Designing a minibinder against RlpA

The target is RlpA, a bacterial endolytic transglycosylase that cuts the glycan strands of peptidoglycan. The site is a surface of strands and loops where aromatic side chains lie among charged ones.

Target sequence: MRYWALAGLIVLATSSAQASQTVGATWYGNELRGHRTANGEVFNPDGHTAAHRSLPFGTCLLVGNPNTGKSVKVRVNDRGPFTKGLTLDLSHGAARAIGMRSTQNVTMKKC

Starting binder, 77 residues with three helices: MEELRRILREAFAENKEEFLEMARERGVEITEEEMRELLEEELEKIKEWRKENPDSGFGNPGAANAAMMALRRLVRQ

The two are predicted to dock like this:
């Protein structure tokens, strides 16, 4: 079960750290270089960015690959993925940084 | 191949209403069939790109998703 603590009141913002989630992830690369992402940026597949269906643009995520133990920070600048079972779509540069070779589960949490 | 098209059909079926609503909000007049035609065009571009870039590591779920993301960009115009 995914637990995301939403602050009920501004005064009661009780946690600055979020629990890590395990989500399905894939990546996209040069096939979309030069297209604009959903936030209007020109996509650079060598950067460290990600697509998410609903997180605000600019959200910083710490993404971990449990198979390699490596992590990377990405900035949400796009919408998607649109394939069943996937939550996160990494730029190819981010996927390479964590040794992610194919669609797999990753951990994610806000930085 | 056939698996890629199956995955793409599932992704389109799951998301087509959201894409139609997005197009409506942007004042883009587009039918479901027109979206399907654009999606096929984007898929063909990605298939050609994969042939030219065999080291990409791009699998069928990733390719189907890339076509869907390209379609979303087009209906956002």

At the outset, the binder's Asn15 and Phe19 in helix 1 and Met68, Met69 and Arg72 in helix 3 gather around Phe82, in a target loop. The binder's Glu18 forms a salt bridge with target Arg53, and its Phe58 lies against target Trp27 and Glu31.

All structures and binding outcomes here come from computation, not measurement. Each candidate makes changes to the best binder so far, called the parent.

1. What happens with Lys47Glu in helix 2 and Arg72Tyr and Arg76Leu in helix 3? The candidate is predicted to bind far more tightly and becomes the parent. Tyr72 lies against target Arg79 and Phe82 as the arginine did, but offers an aromatic face without putting positive charge beside Arg79. Leu76 gives up a hydrogen bond to the backbone of target Ala38 while staying against that small nonpolar residue, and binder Arg73 gains contact with target Leu32. Position 47 has no lasting contact in either form, so the helix 3 changes are the likelier contributors.

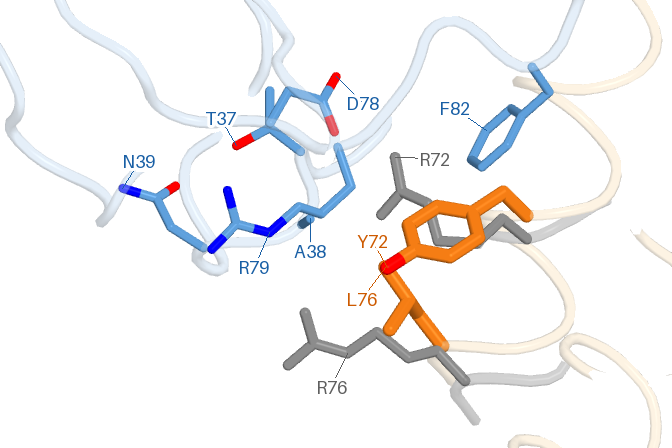
Arg72Tyr and Arg76Leu near target Ala38, Arg79 and Phe82, with old side chains gray, new ones orange and target residues blue. Dashes in these pictures mark polar contacts in a single prediction; the text goes by what most predictions agree on, which may be fewer bonds.

2. How do Ala11Gly in helix 1 and Tyr72Phe in helix 3 fare? This is a far poorer predicted binder, and the parent stays. In the parent, Ala11 grazes target Phe82 and Tyr72 meets target Arg79 and Phe82, but the candidate cannot be placed reliably, so its contacts are unknown. Glycine may loosen the helix, or the tyrosine hydroxyl may matter.

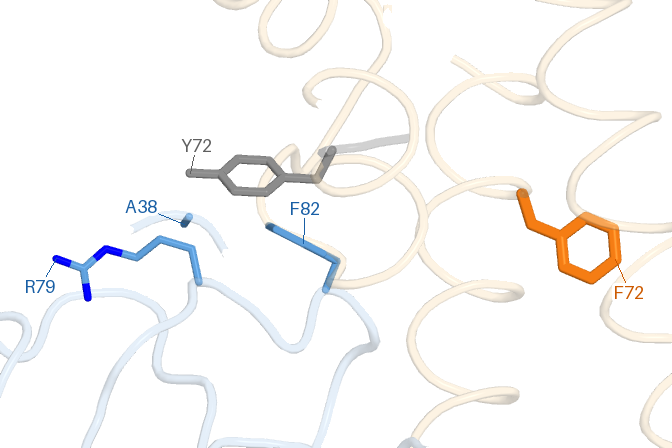
Tyr72Phe, overlaid on the parent's pose, beside target Ala38, Arg79 and Phe82.

3. What about Phe19Val in helix 1 with Ala66Arg in helix 3? The candidate is predicted to bind more weakly and is set aside. Where Ala66 only brushed target Glu31, Arg66 forms a salt bridge with it. However, the short Val19 no longer reaches target Phe82, and binder Tyr72 loses target Arg79. The lost packing plausibly outweighs the new charge pair.

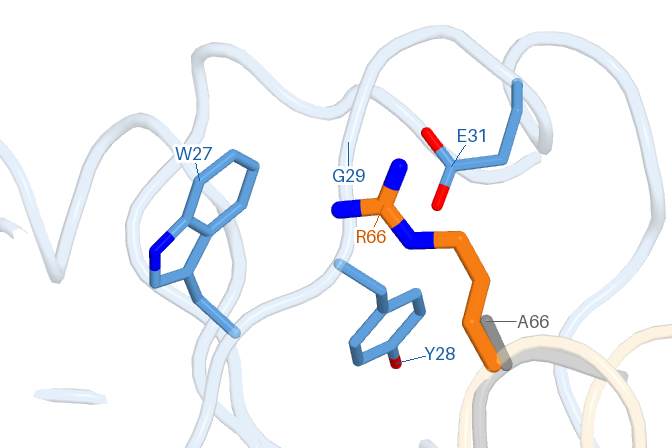
Ala66Arg with target Trp27, Tyr28 and Glu31.

4. Suppose helix 1 takes Glu18Val and helix 3 takes Asn65Ser: what follows? Predicted binding is far weaker, and neither change is kept. Glu18 had paired with target Arg53, while Asn65 had touched target Pro81 and hydrogen-bonded to the target's Phe82 backbone, Thr83 and Asp89. No dependable arrangement emerges for the candidate. Valine cannot make a salt bridge and serine is probably too short to span that network, so either could be responsible.

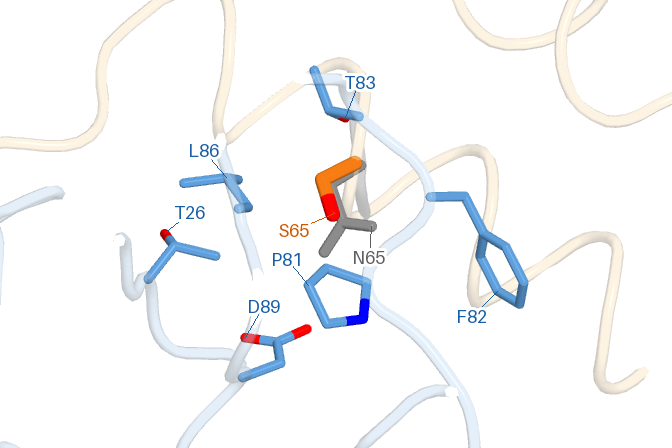
Asn65Ser, overlaid on the parent's pose, among target Pro81, Phe82, Thr83 and Asp89.

5. Where do Ala11Val and Tyr72Trp lead? They give a far poorer predicted binder, so the parent stands. The complex is too uncertain to show what replaces the contacts of Ala11 with target Phe82, or of Tyr72 with target Arg79 and Phe82. Valine suits helices less well than alanine, and tryptophan may be too bulky. Smaller and larger pairs have now both fared badly, suggesting a close fit at one position or both.

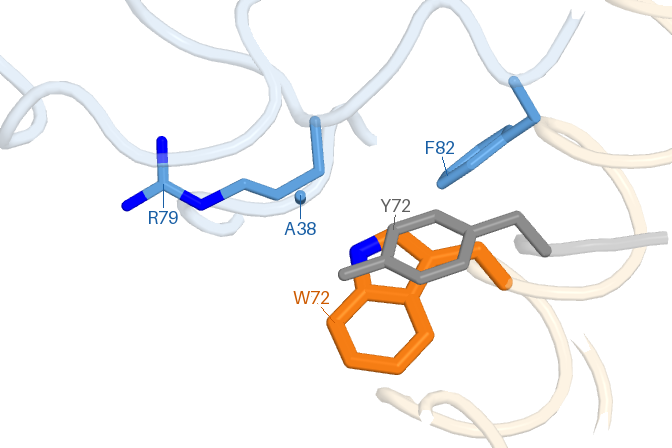
Tyr72Trp beside target Ala38, Arg79 and Phe82.

6. What if Phe19Val comes with Gly62Thr, early in helix 3? The candidate is predicted to bind more weakly and is dropped. Thr62 hydrogen-bonds to target Thr26 and Thr103, which glycine scarcely reached. Yet position 19 again loses target Phe82, and binder Tyr72 again loses target Arg79. Both candidates with Val19 fall behind despite new polar contacts, which points toward a need for the ring of Phe19.

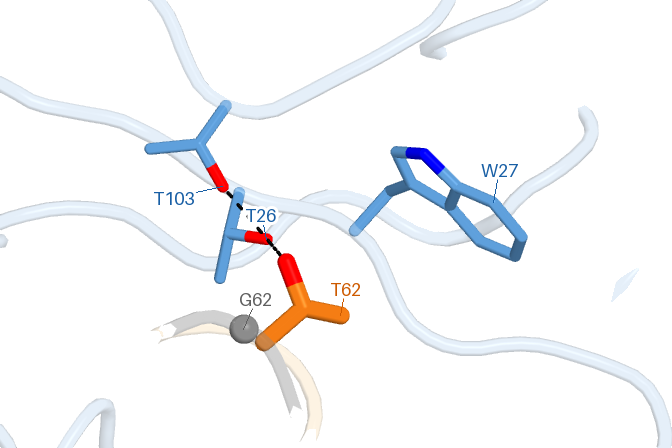
Gly62Thr with target Thr26, Trp27 and Thr103.

7. What do Glu41Lys in helix 2 and Pro61Ala near the start of helix 3 do? They make a better predicted binder, and both carry forward. Position 41 stays clear of the target. Pro61 had a backbone hydrogen bond to target Thr83, whereas Ala61 only skims target Thr83, Leu86 and Thr103. The contacts do not explain this gain.

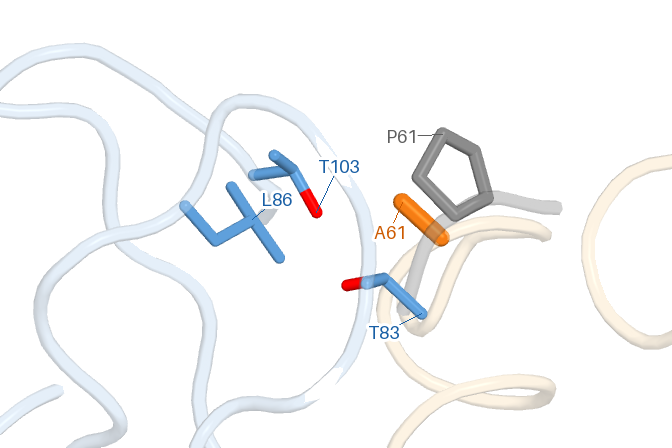
Pro61Ala near target Thr83, Leu86 and Thr103.

8. How does the design respond to Asn65Asp and Leu76Arg, both in helix 3? It is predicted to bind more weakly, and the parent is retained. Asp65 hydrogen-bonds to the target's Phe82 backbone and Thr83, but the bond to target Asp89 gives way to two negative charges close together. Arg76 keeps leucine's contact with target Ala38 and adds bonds to the target backbone at Arg36 and Thr37, while binder Arg73 loses target His35. Repulsion at position 65 is a reasonable suspect, though the arginine may share the blame.

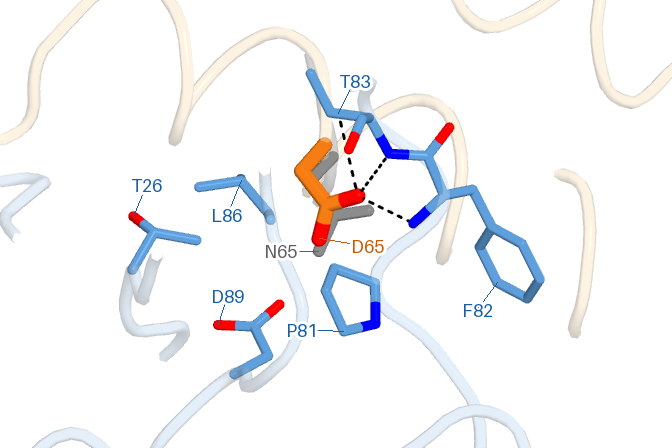
Asn65Asp among target Pro81, Phe82, Thr83 and Asp89.

9. What comes of Trp49Glu in helix 2 and Phe58Asn in the following loop? The candidate is predicted to bind more tightly and takes over as parent. Asn58 preserves the contact with target Trp27, and its backbone now hydrogen-bonds to target Thr103. Position 49 trades target Trp27 for Glu31, an unpromising neighbor for another glutamate. A better-seated loop is therefore the easier explanation, although neither change is tested alone.

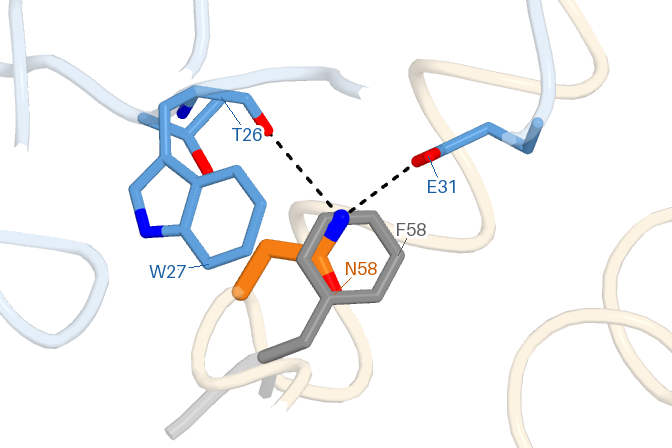
Phe58Asn with target Thr26, Trp27 and Glu31.

10. And Asn58Tyr in the loop, together with Ala61His in helix 3? This is a poorer predicted binder and goes no further. Tyr58 touches target Trp27 and hydrogen-bonds to target Glu31, but the backbone bond to target Thr103 disappears. His61, like alanine, makes only glancing contacts. Elsewhere, binder Met69 gains target Arg79, while binder Ile46 and Glu49 lose target Glu31. The larger side chains may seat this region less comfortably.

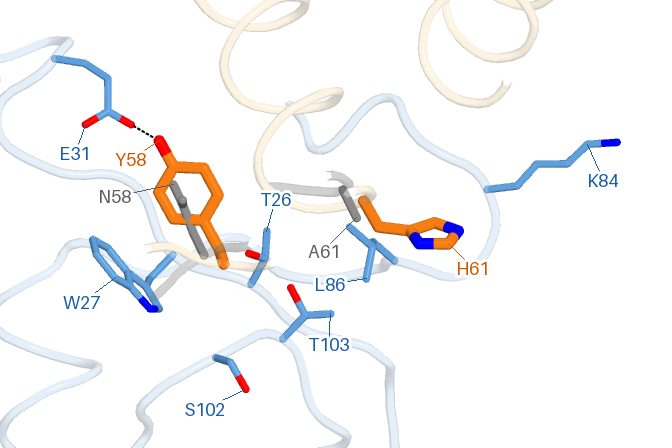
Asn58Tyr and Ala61His near target Trp27, Glu31, Lys84, Leu86 and Thr103.

11. What is the effect of Asn15His in helix 1 and Ala66Val in helix 3? Predicted binding is essentially unchanged, so the parent remains. His15 still lies against target Phe82 and bonds to its backbone, but lacks asparagine's hydrogen bond to target Arg53. Val66 keeps target Glu31 and adds target Leu32, while binder Ile46 and Glu49 lose that glutamate. Gains and losses may cancel, or both may be small.

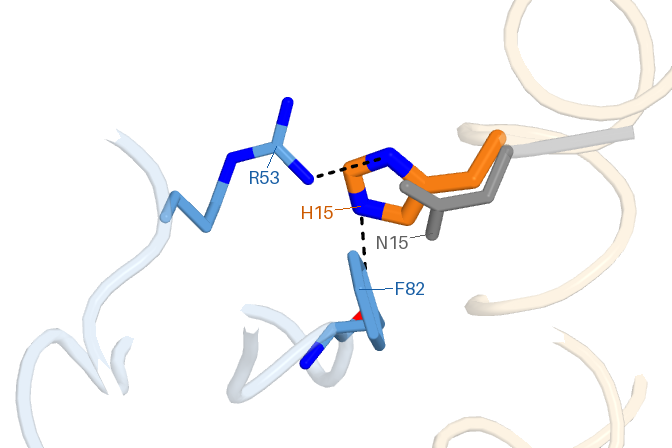
Asn15His beside target Arg53 and Phe82.

12. What would you expect from Asn15Phe in helix 1 and Ile46Pro in helix 2? The candidate is predicted to bind far more weakly and is discarded. Phe15 touches target Arg53 and Phe82, but its ring cannot replace asparagine's hydrogen bonds. Pro46 loses isoleucine's contact with target Glu31 and may distort its helix. The binder shifts, separating its Ala11, Glu18 and Glu49 from the target's Thr83, Arg53 and Glu31, respectively. Either change could set off that movement.

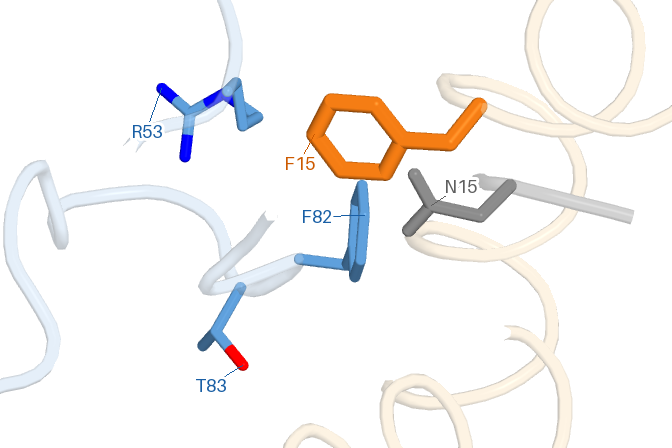
Asn15Phe with target Arg53, Phe82 and Thr83.

13. How about Ser56Leu in the loop and Ala64Ser in helix 3? The result is a far poorer predicted binder, and both changes are left behind. Leu56 rests against target Trp27, which serine only brushed, and position 64 remains in faint contact with target Thr83. Binder Ala11 loses that same threonine, but these modest differences do not account for so large a drop.

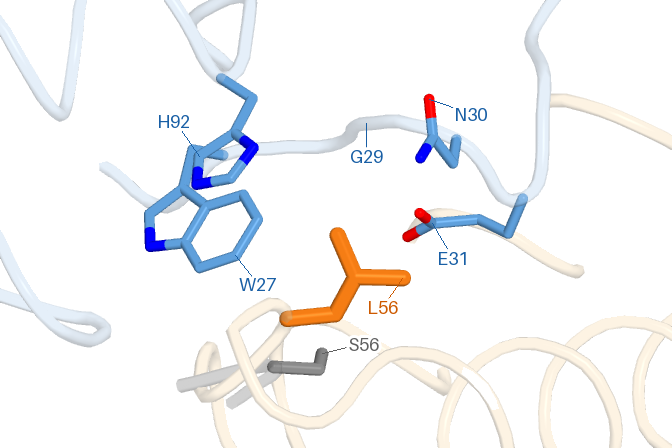
Ser56Leu near target Trp27, Asn30 and Glu31.

14. What happens when Phe19Trp in helix 1 joins Asn58Phe in the loop? The candidate is predicted to bind far more weakly, leaving the parent in place. Trp19 still meets target Phe82, though its larger ring may fit less well. Phe58 touches target Trp27 and Glu31 but lacks the backbone bond to target Thr103. Tyr58 lacked it too, suggesting that an aromatic residue here holds the loop less favorably than asparagine.

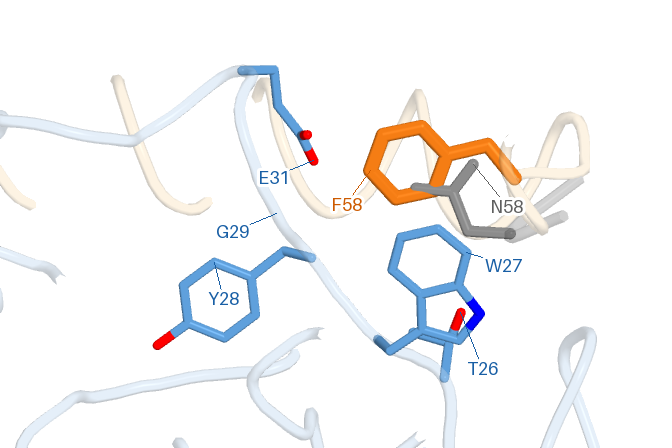
Asn58Phe with target Thr26, Trp27 and Glu31.

15. How do Gly59Asp in the loop and Ala66Ile in helix 3 turn out? They give a better predicted binder, which becomes the parent. Glycine had no lasting contact, whereas Asp59 lies against target Ser102 and Thr103 and hydrogen-bonds to the threonine's backbone and side chain. Ile66 retains target Glu31 and extends nonpolar surface to target Tyr28. Binder Ala61 also settles against target Thr103, although binder Ile46 and Glu49 lose their packing with target Glu31. Both changes plausibly help.

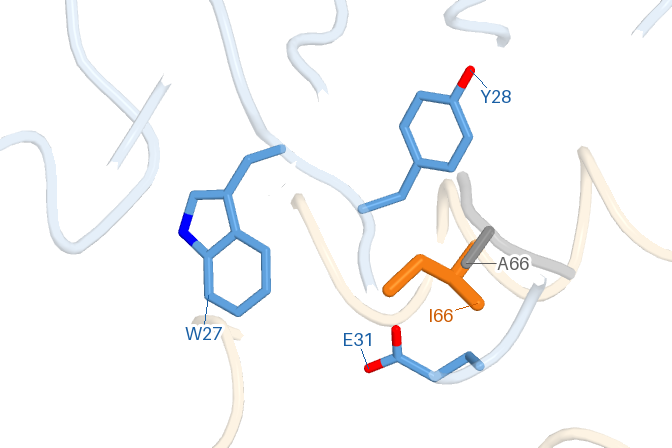
Ala66Ile beside target Trp27, Tyr28 and Glu31.

16. What do Asn65Lys and Ile66Met, neighbors in helix 3, bring? The candidate is predicted to bind far more weakly and is not kept. In the parent, Asn65 fits among target Thr26, Pro81 and Thr83 and bonds to the target's Phe82 backbone and Asp89, while Ile66 meets target Tyr28 and Glu31. The candidate finds no trustworthy placement. Lysine might complement the aspartate's charge but is probably too long for the space, and methionine's part cannot be separated.

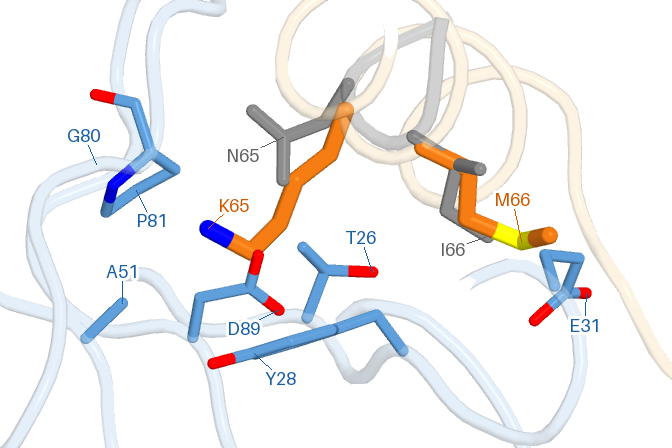
Asn65Lys and Ile66Met, overlaid on the parent's pose, near target Tyr28, Glu31, Pro81 and Asp89.

The best design is candidate 15, which forms a confidently modelled interface and is predicted to bind far more tightly than the start. It carries Glu41Lys, Lys47Glu, Trp49Glu, Phe58Asn, Gly59Asp, Pro61Ala, Ala66Ile, Arg72Tyr and Arg76Leu.

Final sequence: MEELRRILREAFAENKEEFLEMARERGVEITEEEMRELLEKELEKIEEERKENPDSGNDNAGAANIAMMALYRLVLQ

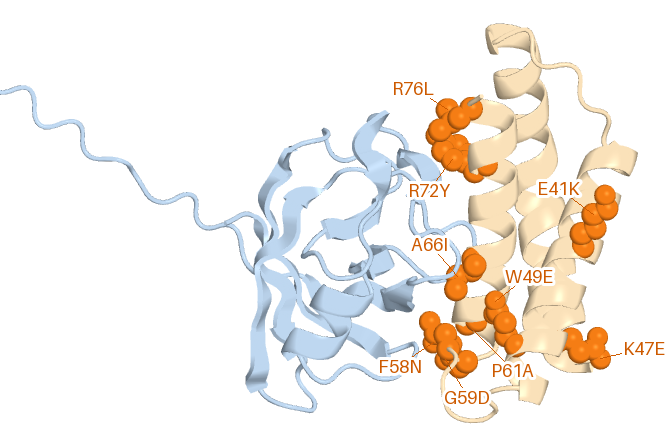
The final complex, with the target pale blue, the binder pale orange and side chains that differ from the start as orange spheres.

What, then, does RlpA want from a binder? Since the changes came in groups, each preference is an inference. The predictions favor a nonpolar cradle for target Phe82, built from binder Phe19, Met68, Met69 and Tyr72. Aliphatic side chains extend that surface, with binder Leu76 against target Ala38 and binder Ile66 against target Tyr28.

They also favor closely fitted polar groups. Binder Asn65 offers a neutral amide linking the target's Phe82 backbone and Asp89, binder Asn15 and Glu18 hold target Arg53, and binder Arg73 reaches the target's Arg36 backbone and Asp78. The binder's loop does best with short polar residues: in the final complex, Asn58 bonds to the target's Thr26 and Trp27 backbone, and Asp59 to target Thr103.

The predictions argue against charged or shorter residues at binder position 65, aromatics at 58, proline within helix 2, and resizing Phe19 or the Ala11 and Tyr72 pair. An added hydrogen bond or salt bridge does not assure tighter predicted binding, especially when packing around target Phe82 is lost along the way.